Side-chain changes in a minibinder against a resolvase N-terminal domain

The target was the N-terminal domain of a resolvase from Syntrophobacterales.

Target sequence: MDDKITAVYLMVWKSELKPEDGNSFERPLAEQKAYLQKCMKERWKISPDENVQFYTNRRELFWDIERHRVKRLVVYSLDRLAATREELEGILFELDAEGIELLIANE

Starting binder sequence: NREVRRIIREVFFEHHRRFMRELERNARKLDEEELEAIFDEFLAPMEEVLLEELRDYPESEKQKILKEFRKIMRRHFKRILKYLKKQ

All structures and binding outcomes below were predicted computationally, not measured.

1. The first variant carried R5I+H16K+I72Y+L84E. In the starting binder, Arg5 formed a salt bridge with target Glu98, His16 hydrogen-bonded to target Glu89, Ile72 lay against target Phe93 and Ala97, and Leu84 grazed target Arg85. With these changes, predicted affinity fell sharply, and the starting design remained the parent. No reliable binding geometry emerged, leaving the cause unresolved.

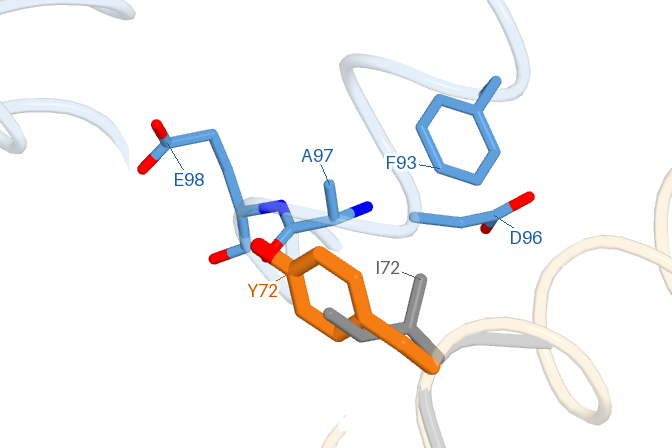
I72Y overlaid on the parent's pose near target Phe93, Asp96, Ala97 and Glu98, with the old side chain gray, the new one orange and target residues blue. Each close-up shows one of several predicted models, with close polar atoms joined by dashes; a bond that most other predictions lack is treated as absent in the text.

2. M20Y+R70K changed Met20, which met target Glu89 from binder helix 1, and Arg70, which had no lasting target contact. The modelled grip neither tightened nor loosened appreciably, and the parent was kept. Tyr20 added a hydrogen bond to the backbone of target Glu89 without evident benefit.

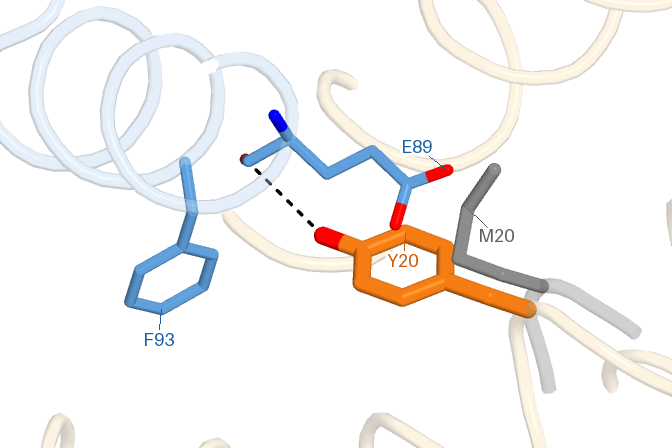
M20Y beside target Glu89 and Phe93.

3. R18E+L30K+E36K altered binder helix 1, a loop and helix 2, all at positions outside the interface. The result was a tighter predicted binder, which became the parent. The new residues did not engage the target either, so contacts did not explain the gain.

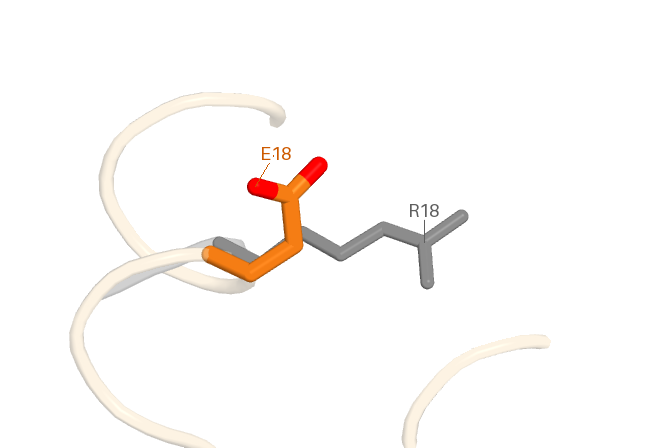
R18E, with no target residue near enough to show.

4. R5I+H16A+R79H replaced the binder's partners for target Glu98 and Glu89, along with Arg79 of helix 3, which paired with target Asp96 and rested on target Leu92 and Leu102. The binder ended up far weaker in prediction and was discarded. It could not be placed reliably. Histidine may have lacked the reach and charge needed at 79, although that change was not isolated.

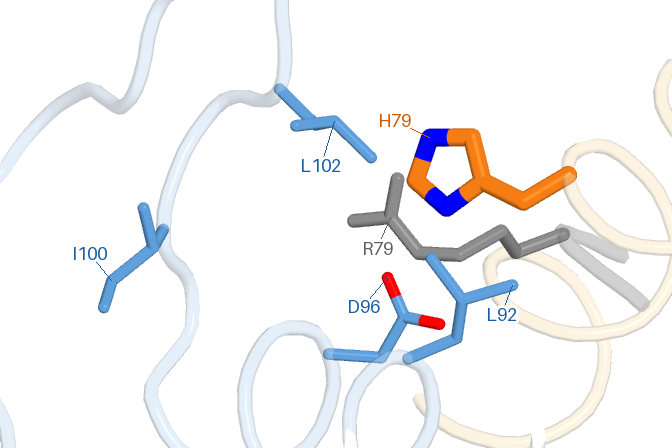
R79H among target Leu92, Asp96, Ile100 and Leu102.

5. F13V+H16I+R17K affected helix 1, where Phe13 covered target Gly90 and Phe93, His16 bonded to target Glu89, and Arg17 paired with target Glu86. With these changes present, the computed hold loosened greatly, and the parent stayed. No dependable complex was obtained, possibly in part because valine covered less of the target helix than an aromatic ring.

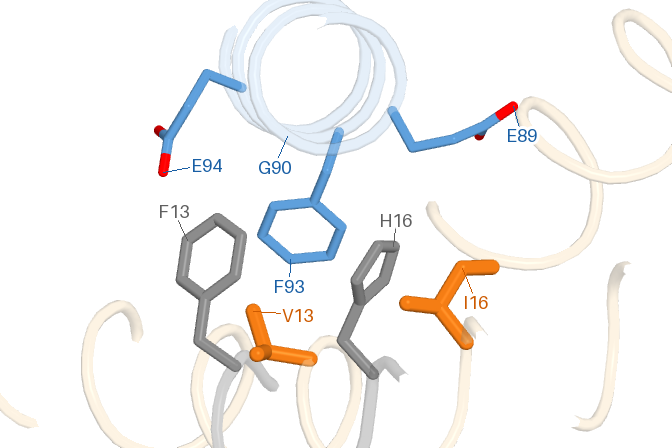
F13V+H16I facing target Glu89, Gly90, Phe93 and Glu94.

6. R17L+E24D+R75K+L84I altered the salt-bridge partners of target Glu86 and Arg85, the peripheral Leu84, and Arg75, which hydrogen-bonded to the backbone of target Asp96. Predicted affinity dropped steeply, and the variant was set aside. Leu17 lost its charge pair, while Asp24 kept its own. Lys75 traded the backbone bond for a salt bridge, and binder His76 lost contact with Asp96, suggesting that disruption around this aspartate contributed.

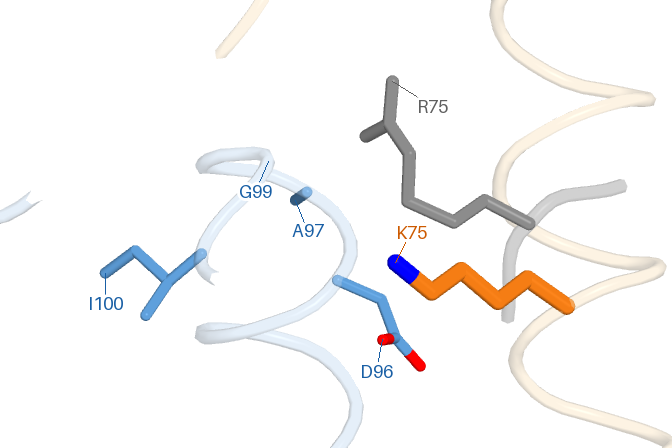
R75K near target Asp96, Ala97, Gly99 and Ile100.

7. F13Y+M20F+F42H+K62Q changed Phe13, over target Gly90 and Phe93, Met20, against target Glu89, and two residues outside the interface. The modelled grip loosened, and the parent was retained. Tyr13 hydrogen-bonded to target Gly90 and Glu94, and Phe20 reached target Arg85, but binder His76 switched from target Asp96 to Glu89. That switch, or an effect of His42 on the binder's fold, may have outweighed the added contacts.

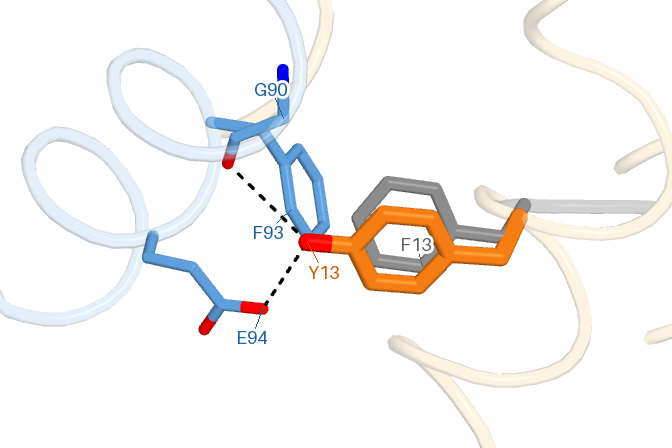
F13Y beside target Gly90, Phe93 and Glu94.

8. H16R+M20Y replaced two helix 1 residues that touched target Glu89. This variant was a tighter predicted binder than the parent and succeeded it. Arg16 took over the salt bridge to target Glu86 from binder Arg17, Tyr20 bonded to the backbone of target Glu89, and binder Arg9 gained a bridge to target Glu98. Since M20Y had made little difference in variant 2, the gain probably came from Arg16 or from the combination.

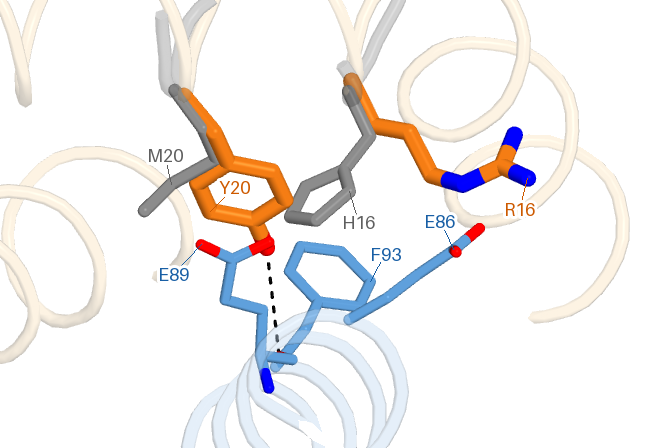
H16R+M20Y with target Glu86, Glu89 and Phe93.

9. R5M+R79A removed the arginines paired with target Glu98 and Asp96. The swap left a much weaker binder in the model and was not kept. The binder shifted, Ala79 only grazed target Leu78 and Leu92, and binder Arg9 lost its salt bridges. Alanine could replace neither the charge nor the long nonpolar stem of Arg79, a likely part of the loss.

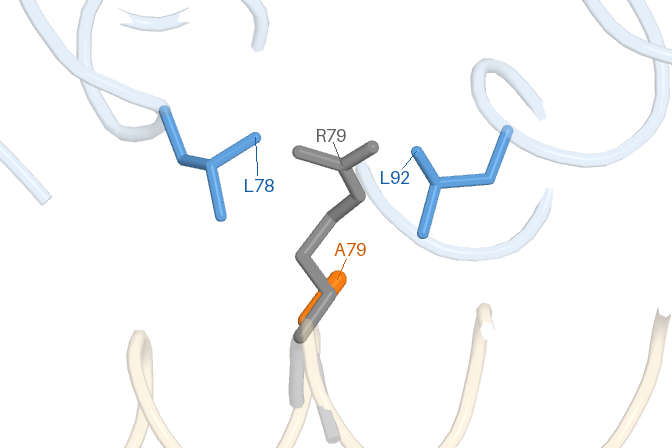
R79A near target Leu78 and Leu92, with the parent overlaid on the variant's pose.

10. R5H+F13Y+R16S+K62Q replaced the arginines bridging to target Glu98 and Glu86, Phe13, which now only brushed target Phe93 and Glu94, and the noncontacting Lys62. With these in place, the predicted hold tightened, and the variant became the parent. Tyr13 lay against target Phe93 and hydrogen-bonded to target Glu94, whereas His5 made only marginal contact and Ser16 and Gln62 none that lasted. The tyrosine was a plausible contributor, but variant 7 also carried it, so any benefit seemed to depend on the accompanying changes.

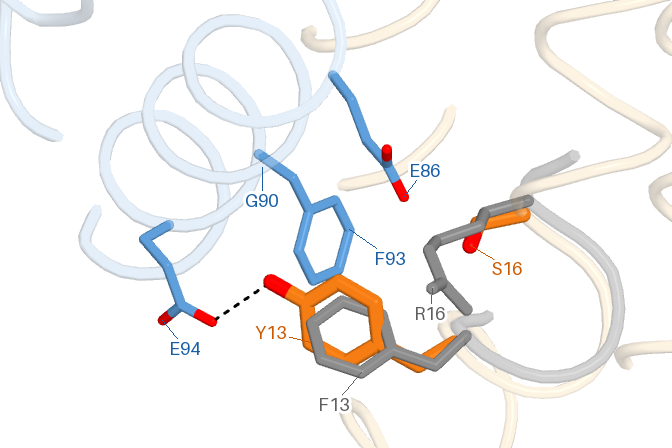
F13Y+R16S opposite target Glu86, Gly90, Phe93 and Glu94.

11. E14A+H76N changed the noncontacting Glu14 and, in helix 3, His76, which sat against target Leu92 and Phe93 and hydrogen-bonded to target Asp96. Computed affinity fell far below that of the parent, which was kept. Asn76 bonded instead to the backbone of target Glu89, and binder Tyr20 and Arg75 lost their bonds to the target backbone. The smaller amide probably could not reproduce the ring's combination of packing and hydrogen bonding.

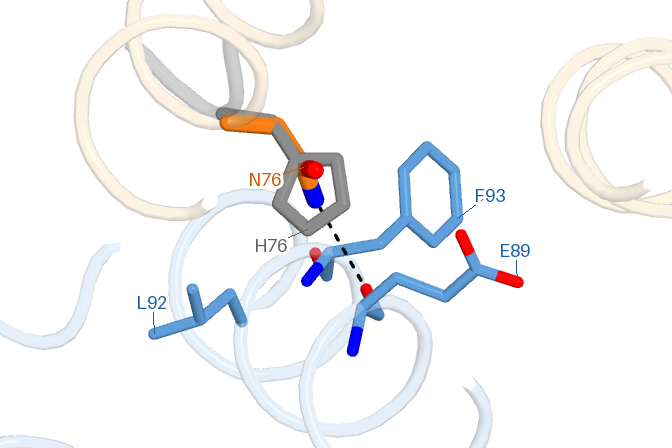
H76N near target Glu89, Leu92 and Phe93, with the parent overlaid on the variant's pose.

12. R9Y+F12Y+Y83D+K86Y involved both contacting helices. Arg9 had paired with target Glu94 and Glu98, Phe12 had touched target Phe93, Tyr83 had covered target Leu78 and Leu88, and Lys86 had paired with target Glu107. The modelled grip loosened severely, and the changes were dropped. No reliable placement was found. Lost charge pairs and a carboxylate facing leucines were both plausible causes.

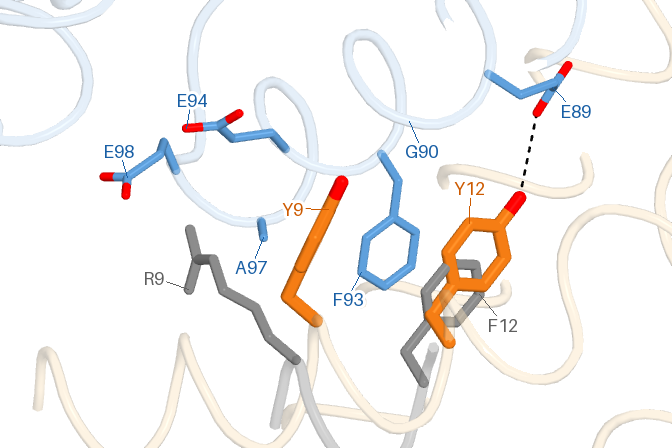
R9Y+F12Y near target Phe93, Glu94, Ala97 and Glu98.

13. R9Q+I72E+R75Y+R79I replaced Arg9, the partner of target Glu94 and Glu98, Ile72, on target Phe93 and Ala97, and both arginines at target Asp96. The result was a far looser predicted binder, and the parent stood. The variant docked differently, with Gln9 at target Glu86, Glu72 at target Arg85, and Tyr75 and Ile79 at target Glu89. Losing so much positive charge probably made the original acidic site less suitable.

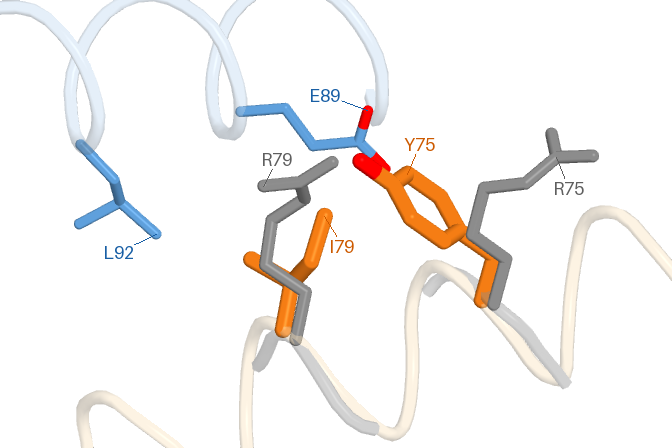
R75Y+R79I near target Glu89 and Leu92, with the parent overlaid on the variant's pose.

14. Y20N+R75L replaced the side chains that hydrogen-bonded to the target backbone at Glu89 and Asp96. The binder came out far weaker in prediction and was rejected. Its position on the target was uncertain. Asparagine was probably too short to stand in for tyrosine, and leucine's side chain could not donate a hydrogen bond, but their effects were not separated.

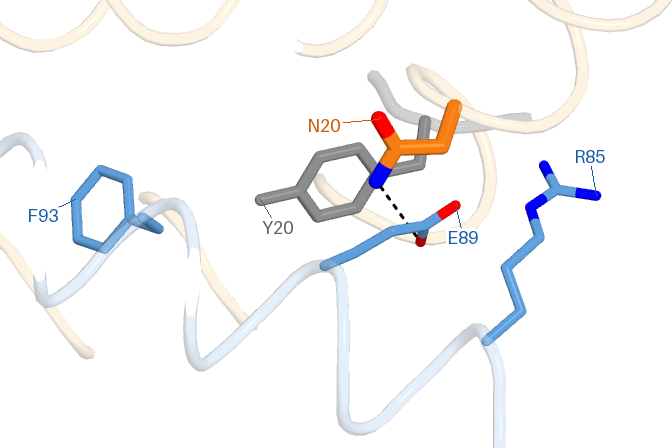
Y20N beside target Arg85, Glu89 and Phe93.

15. E41R+K86A changed the noncontacting Glu41 in helix 2 and Lys86, which paired with target Glu107. With both present, the expected hold stayed about level, and the parent was unchanged. Ala86 made no lasting contact, suggesting that this salt bridge near the binder's end was dispensable.

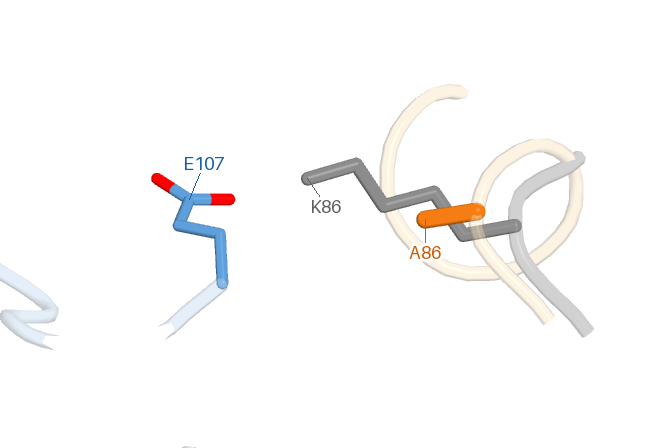
K86A beside target Glu107.

16. I8M+S60E+H76N combined changes at two noncontacting positions with replacement of His76, the partner of target Leu92, Phe93 and Asp96. Predicted affinity fell sharply, and the parent remained. Met8 only skimmed target Phe93, and Asn76 again turned to the backbone of target Glu89. Variants 11 and 16 shared only H76N, which pointed to it as the likely cause of both losses.

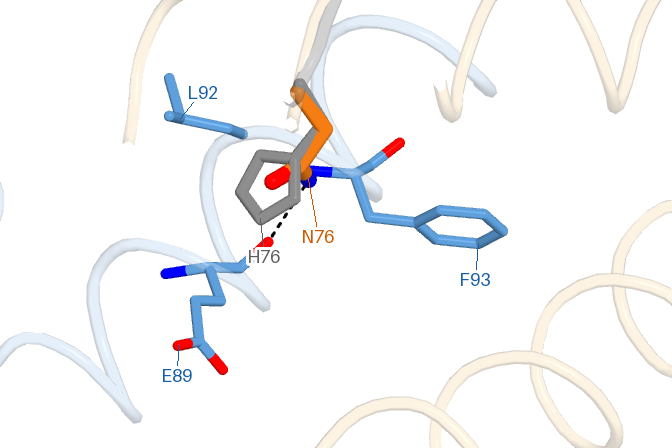
H76N with target Glu89, Leu92 and Phe93, the parent superimposed on this variant's pose.

The best design was variant 10, which had accumulated R5H+F13Y+H16S+R18E+M20Y+L30K+E36K+K62Q. It was predicted to bind far better than the starting design, with a confidently modelled interface.

Final binder sequence: NREVHRIIREVFYEHSREFYRELERNARKKDEEELKAIFDEFLAPMEEVLLEELRDYPESEQQKILKEFRKIMRRHFKRILKYLKKQ

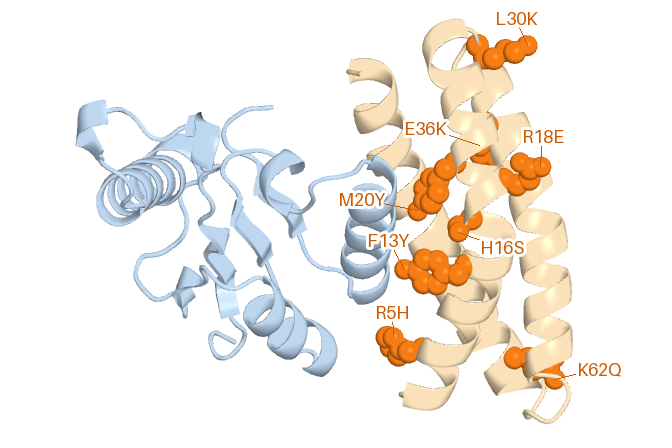
The final complex, with the target pale blue, the binder pale orange and side chains that differ from the start as orange spheres.

Overall, the predictions favored a binder that surrounded target Phe93 with nonpolar surface and met the nearby acidic residues with positive charges and hydrogen-bond donors. On binder helix 1, this meant Arg9 for target Glu94 and Glu98, aromatic rings at 12 and 13 for target Phe93, Tyr20 for target Glu89, and Glu24 for target Arg85. On helix 3, it meant hydrophobic Ile72 on target Phe93 and Ala97, Tyr83 on target Leu78 and Leu88, and Arg75, His76 and Arg79 around target Asp96. The evidence was clearest for His76.

The predictions tolerated loss of the salt bridges at binder positions 5, 16 and 86. They disfavored asparagine at 76 and, always in combination with other changes, replacement of the arginines at 9, 75 or 79, small side chains at 13 or 20, and acidic residues at 72 or 83.